# Nanobody mutations at an acidic and hydrophobic site on an SsgA family regulator

The site on this Streptomyces SsgA family sporulation/cell division regulator posed a mixed chemical problem. A binder had to cover hydrophobic helical side chains while also accommodating aspartates and tyrosines on nearby loops and strands. No binder was made or assayed; all structures and binding outcomes were computed.

Target sequence: MATFSDGSLPDQRSTTRRVIAHQVREDTRIPVTTTLRYDSRDPYAVGFVFHVAPGADVVWYVDRGMLHAGVDAPAGTGDVRVSPSPGGEVLLDLDRDGHRALIAVDRGPLVKLLRKSYALVPLGGESAHLDWTAVTDALAS

Starting nanobody: QLQLVESGGGLVQAGGSMRLSCAASRNIINYAVGWHRQAPGKQRELVAKIIKEDTDYADSVKGRFTISRDNTKNTVYLQMNSLKVEDTAVYYCAAFRLSTLLAYWGQGTQVTVSS

Predicted starting complex, target first:
């Protein structure tokens, strides 16, 4: 049976980490304050909350398994690709509705977030954390 | 905005088989996806659902229908075997992310099972 926190504070079900990512363009690197987030209620995804301006967040959800693979070797196809960079960064190649962004994130903090996420939900053990009742209700609506 | 397009419907004899496809406009690897159907004069019924590799089915179709996905094609399938006249309906796929609770629906594809 799925249970929700009463909407108060994050409990033992999530972890976050604040970092400075960089949007990479041909001749510039633009720093973007970014919150990395994992929530066991959405166990397959890692959230990247890009704080692009006051009151303006852009959120991308990236598959955790792809991200796990992508920190060491190119992974993903289509609208999300993840690959390591020679400078100790991980590159996210994000394409939403024809708008492409290349985001660099330091490998160390990303790996630390992933390790904390494995303590919440083991990699490969995500299905045991799904609430099929909530899924059924959402799809039936 | 995520768009879903169903295809593969049509006319089939009872006892026959048919495969429906739900093609997504972008990656749906982290979405829960369901197939619903609506027969004339009836309420919409969830018949099959999938997230990653975990599947579940309505009792009325269990053993006859199989839901699957190919994430490299952003597509979810519904294989329908041993079709019955009562399976006649418009079939819709829907996709939903657990973290946002936003659902997206396709336009539907007609399946008609003749005796």

Numbering is sequential along each chain and follows no antibody scheme. Initially, the binder's CDR1 lay against target Asp63, its CDR2 and CDR3 spanned polar and hydrophobic patches, and its framework met target Thr136 and Leu139.

## 1. Ile29→Ser

Binder Ile29, in CDR1, rested against target Asp63. With Ile29→Ser, predicted affinity improved over the starting design, and this candidate became the incumbent. Ser29 made no lasting contact, but binder Asn30 gained a hydrogen bond to the target's Tyr61 backbone. Removing a hydrophobic group from beside a carboxylate may have let the loop settle.

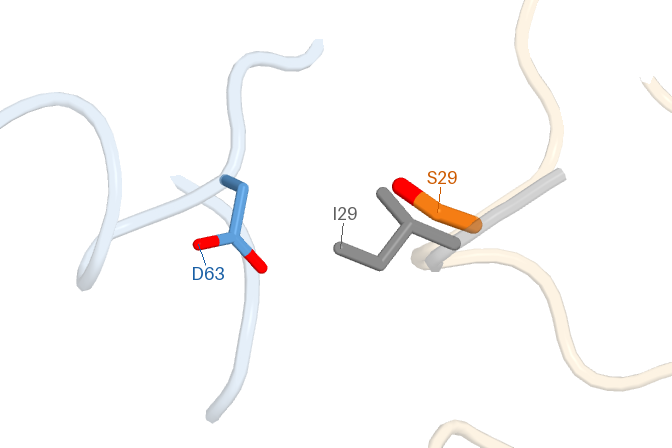
Ile29→Ser beside target Asp63, with the old side chain gray, the new one orange and target residues blue. Throughout, dashed lines are the polar contacts of just the one model drawn; the description keeps to bonds found in a majority of the models.

## 2. Asn27→Arg, Ile51→Met, Ser99→Asn

The backbone of Asn27 (CDR1) hydrogen-bonded to target Asp79, Ile51 (CDR2) touched target Tyr44, Leu130 and Trp132, and Ser99 (CDR3) hydrogen-bonded to target Asp42. The binder bearing these mutations was predicted to stick far worse than the incumbent. No reliable pose emerged, leaving the cause unresolved.

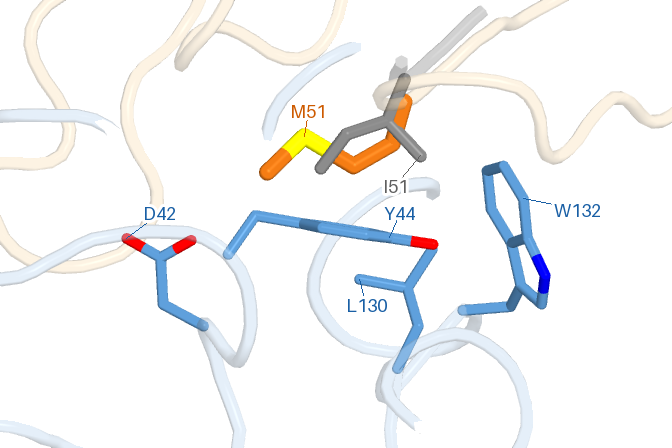
Ile51→Met with target Tyr44, Leu130 and Trp132.

## 3. Phe96→Leu

Phe96, in CDR3, lay against the target's helical Val135 and Leu139. The variant showed essentially unchanged predicted binding and was not kept. Leu96 touched both residues and target Ala138, suggesting that this hydrophobic patch did not require an aromatic ring.

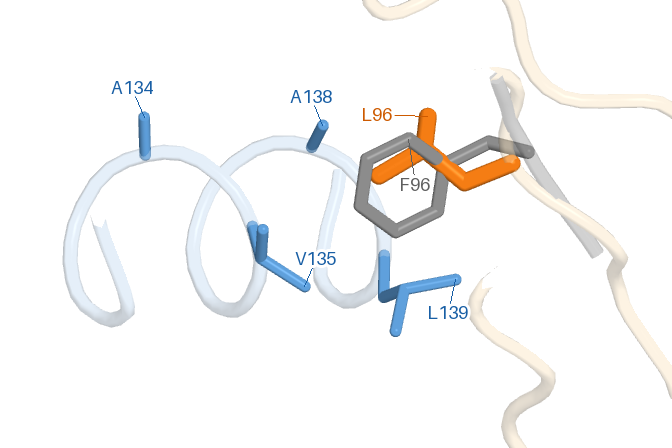
Phe96→Leu with target Val135, Ala138 and Leu139.

## 4. Ile50→Val, Arg97→Thr, Ser99→Ile

Ile50 (CDR2) grazed target Trp132. In CDR3, Arg97 formed a salt bridge and Ser99 a hydrogen bond with target Asp42. Predicted affinity fell sharply versus the incumbent. The candidate could not be placed confidently, perhaps because the carboxylate lost these polar partners.

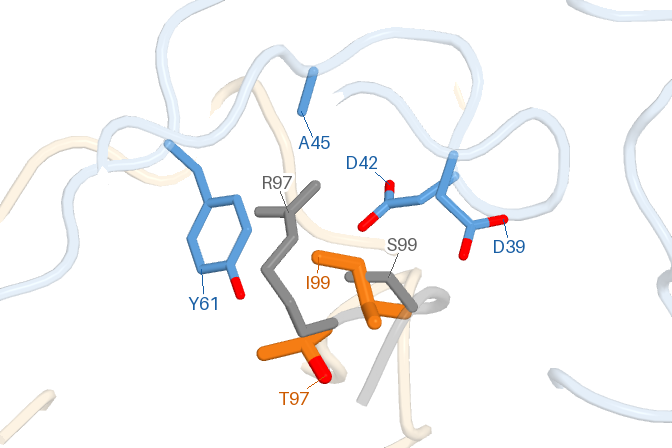
Ser99→Ile and Arg97→Thr, laid onto the earlier design's pose, with target Asp39, Asp42 and Tyr61.

## 5. Gly34→Leu

Gly34, in CDR1, had no persistent target contact. The binder bearing leucine here was predicted to stick about as well as the incumbent, which stayed. Leu34 reached target Trp132 and Val135, so added hydrophobic contact alone was apparently insufficient.

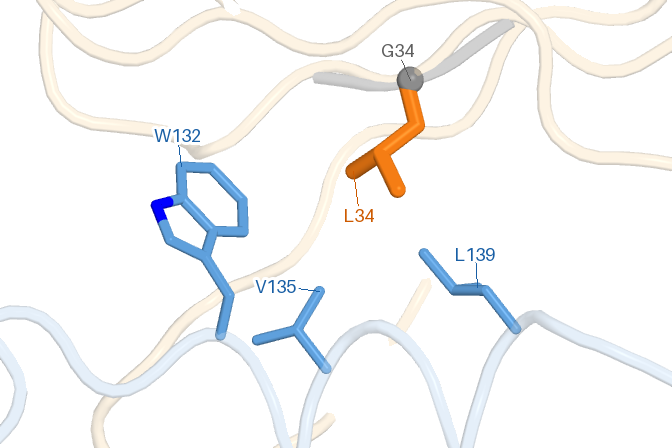
Gly34→Leu with target Trp132, Val135 and Leu139.

## 6. Arg26→Lys, Lys52→His, Asp54→Leu

Arg26 (CDR1) sat against the target's like-charged Arg96. In CDR2, Lys52 touched target Tyr44 and formed a salt bridge with target Asp63, while Asp54 met target Leu130. The variant showed greatly reduced predicted binding. Lys26 preserved the charge conflict, His52 hydrogen-bonded to target Asp63, and Leu54 met target Ser127 and Trp132. Losing the salt bridge was a plausible cost, although it was not isolated.

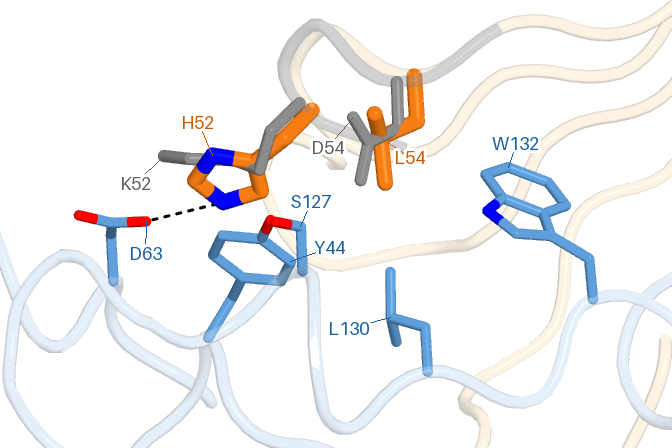
Asp54→Leu and Lys52→His with target Tyr44, Asp63, Ser127 and Trp132.

## 7. Phe96→Trp, Ser99→His, Thr100→Tyr

Within CDR3, Phe96 covered target Val135 and Leu139, Ser99 bonded to target Asp42, and Thr100 brushed target Tyr61. Computed affinity dropped far below the incumbent's. In a shifted pose, Trp96 and Tyr100 hydrogen-bonded to the target backbone and His99 to target Asp42, but CDR1 lost contacts with target Ala45 and Asp79. The bulkier rings may have displaced the binder.

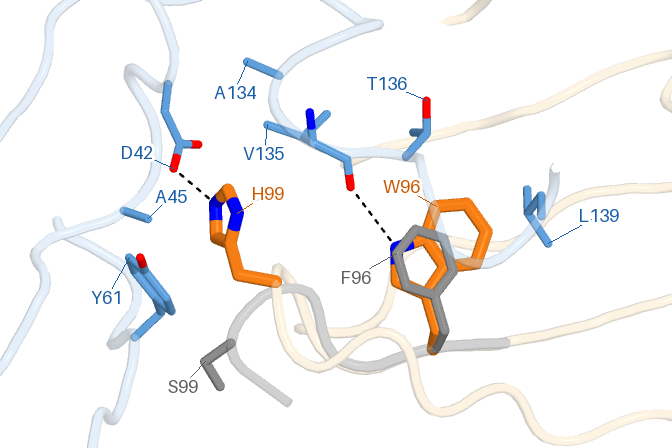
Ser99→His and Phe96→Trp with target Asp42, Tyr61, Val135 and Leu139, the old binder laid onto the new pose.

## 8. Asn30→Gly, Glu53→Asp, Leu98→Met

Asn30 (CDR1) touched target Ala45 and bonded to the target's Tyr61 backbone, Glu53 (CDR2) had no stable partner, and Leu98 (CDR3) leaned on target Asp42. This candidate was predicted to stick much worse than the incumbent. Its pose was uncertain, and removal of the Asn30 side chain was one possible cause.

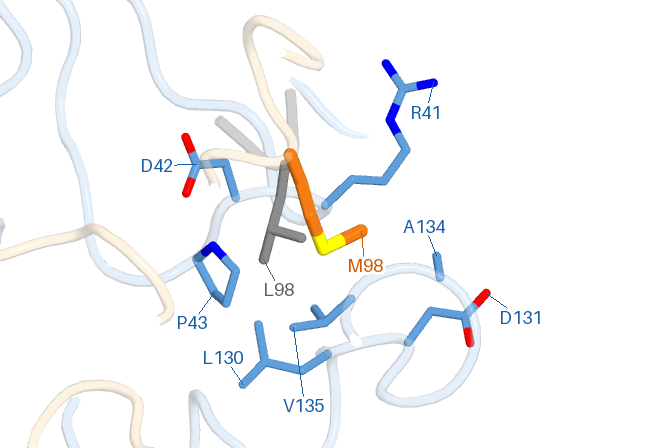
Leu98→Met with target Arg41, Asp42 and Val135.

## 9. Tyr31→Gln, Ile51→Leu, Arg97→Lys

Tyr31 (CDR1) skimmed target Tyr61, Ile51 contacted target Tyr44, Leu130 and Trp132, and Arg97 paired with target Asp42. The variant showed roughly unchanged predicted binding and was set aside. The pose moved: Gln31 made no steady contact, Leu51 lost target Trp132, and Lys97 paired with target Asp79. New hydrogen bonds from binder Asp54 to target Tyr44 and Ser127 may have offset the losses.

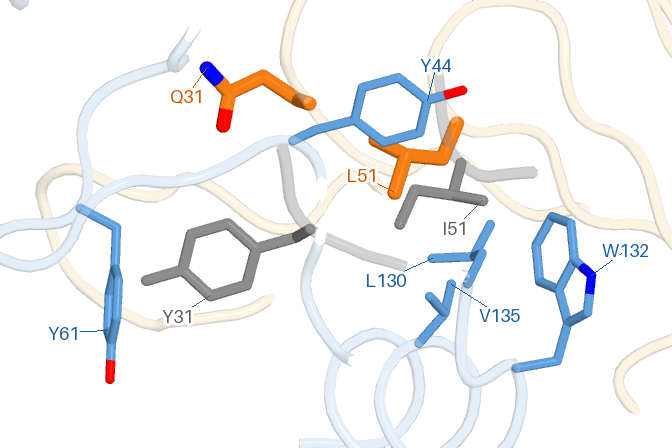
Ile51→Leu and Tyr31→Gln with target Tyr44, Tyr61, Leu130 and Trp132.

## 10. Ser29→Glu, Asn30→Gly, Lys52→Tyr

Ser29 had no regular partner, Asn30 bonded to the target's Tyr61 backbone, and Lys52 paired with target Asp63. Modelled affinity diminished steeply versus the incumbent, and no dependable pose was found. Adding a negative charge and removing a positive one probably suited this acidic region poorly, though the glycine might have been enough to explain the drop.

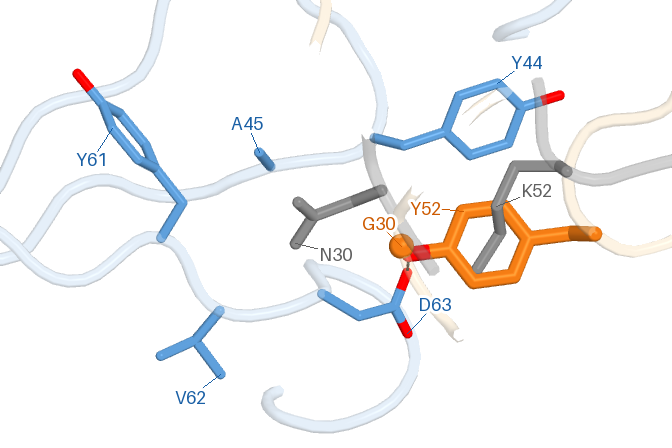
Lys52→Tyr and Asn30→Gly with target Tyr44, Tyr61 and Asp63.

## 11. Asn30→Tyr, Tyr31→Phe, Lys52→Arg

Asn30 met target Ala45 and Tyr61, Tyr31 grazed the latter, and Lys52 engaged target Tyr44 and Asp63. The binder bearing these mutations was expected to stick far worse than the incumbent. Phe31 had no lasting contact, yet Tyr30 kept the backbone hydrogen bond and added target Tyr44, and Arg52 kept the salt bridge. These contacts did not explain the loss.

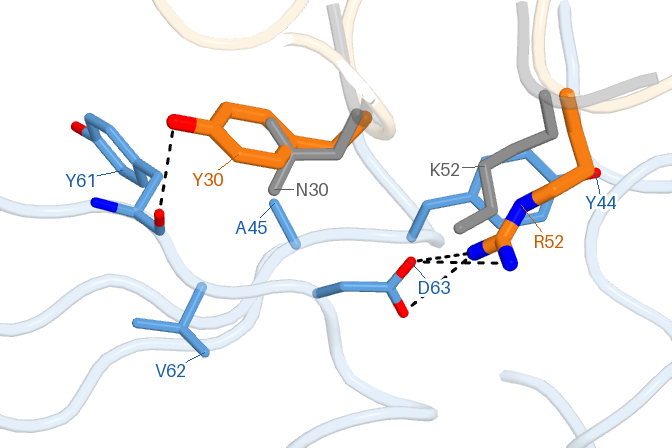
Asn30→Tyr and Lys52→Arg with target Tyr44, Ala45, Tyr61 and Asp63.

## 12. Phe96→Ile, Leu98→Trp, Thr100→Glu

Phe96 lay on target Val135 and Leu139, Leu98 on target Asp42, and Thr100 lightly on target Tyr61. The variant showed severely reduced predicted binding and had no trustworthy pose. Extra bulk or negative charge near target Asp42 may have disrupted CDR3.

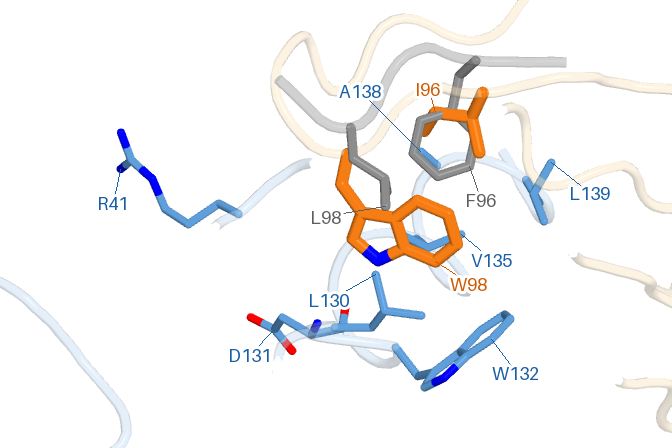
Leu98→Trp and Phe96→Ile with target Arg41, Val135 and Leu139.

## 13. Arg97→Lys

Arg97 paired with target Asp42 and rested against target Tyr61. With lysine, predicted affinity fell far below the incumbent's, and the binder's placement was unclear. Charge was conserved, so arginine's reach or flat guanidinium group probably mattered. Candidate 9 had tolerated lysine, but alongside other mutations and in a different pose.

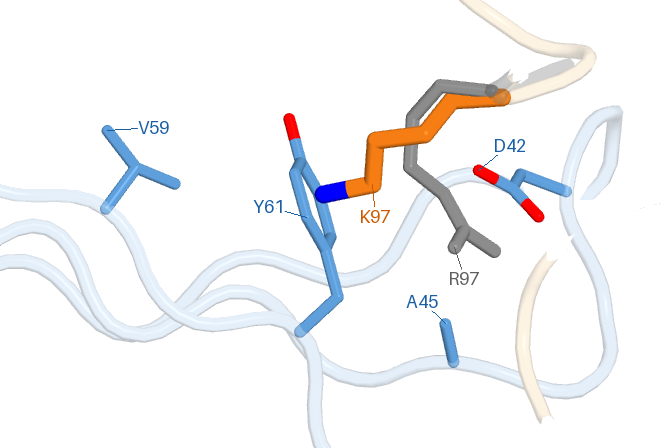
Arg97→Lys, laid onto the earlier design's pose, with target Asp42 and Tyr61.

## 14. Asn30→Gly

Asn30 contacted the target's strand residues Ala45 and Tyr61. The binder bearing glycine here was predicted to stick far worse than the incumbent and gave no reliable pose. Glycine presumably removed packing and loosened CDR1, which could also account for candidates 8 and 10.

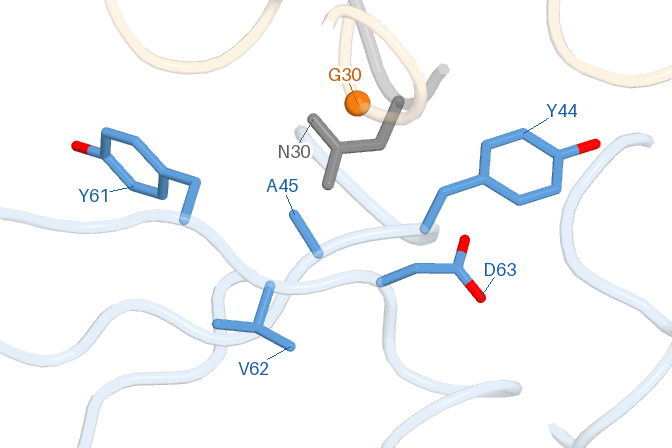
Asn30→Gly with target Ala45 and Tyr61.

## 15. Asn30→Leu, Lys52→Arg, Leu101→Ile

Asn30 bonded to the target's Tyr61 backbone, Lys52 paired with target Asp63, and Leu101 (CDR3) lacked steady contact. The variant showed improved predicted binding and became the incumbent. Leu30 gave up the hydrogen bond but nestled among target Tyr44, Ala45, Tyr61, Val62 and Asp63. Arg52 maintained the salt bridge, and Ile101 remained unengaged. Leucine's broader packing was a plausible explanation, but no mutation was isolated.

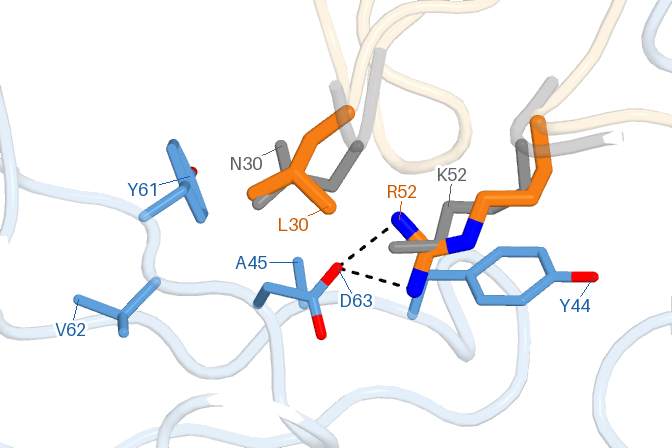
Asn30→Leu and Lys52→Arg with target Tyr44, Ala45, Tyr61, Val62 and Asp63.

## 16. Phe96→Leu, Ile101→Leu, Ala103→Leu

In the incumbent's CDR3, Phe96 covered target Val135, Ala138 and Leu139, whereas Ile101 and Ala103 had no consistent partners. Predicted affinity improved over the incumbent, and the mutations were kept. Leu96 covered the same patch, the restored Leu101 brushed target Ala138, and Leu103 reached target Leu139. Wider aliphatic coverage of the helix may have helped, although individual contributions remained unknown.

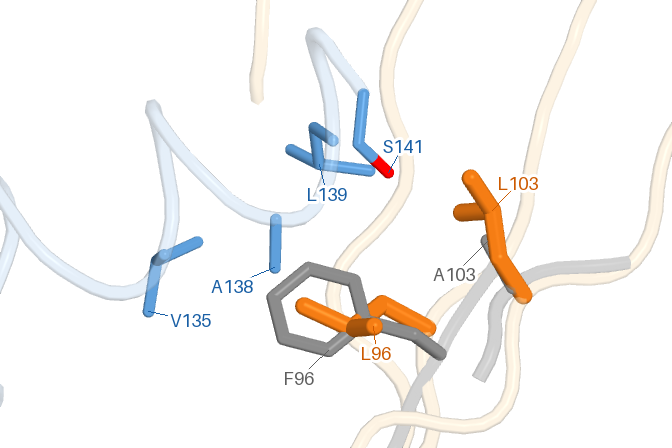
Phe96→Leu and Ala103→Leu with target Val135, Ala138 and Leu139.

## The best design and the target's preferences

Candidate 16 was the best overall, with far better predicted binding than the start. It carried Ile29→Ser, Asn30→Leu, Lys52→Arg, Phe96→Leu and Ala103→Leu.

Final sequence: QLQLVESGGGLVQAGGSMRLSCAASRNISLYAVGWHRQAPGKQRELVAKIIREDTDYADSVKGRFTISRDNTKNTVYLQMNSLKVEDTAVYYCAALRLSTLLLYWGQGTQVTVSS

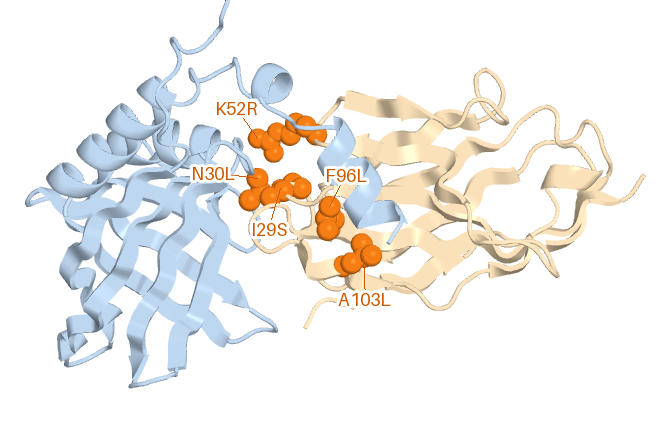
The final complex, with the target pale blue, the binder pale orange and side chains that differ from the start as orange spheres.

On the target's hydrophobic surface from Leu130 to Leu139, the predictions favored nonpolar side chains at binder positions 46, 51, 96 and 103, accompanied by hydrogen bonds from binder His36 and Lys49. Against the target's strands they favored a small polar residue at binder position 29 and, in combination, leucine at 30. Target Asp63 was best served by lysine or arginine at binder position 52, and target Asp42 by binder Arg97 with Ser99.

The predictions disfavored glycine at binder position 30 and lysine alone at 97, along with combinations that put tyrosine at 30, removed the positive charge at 52, replaced Ser99 or added large aromatic rings to CDR3.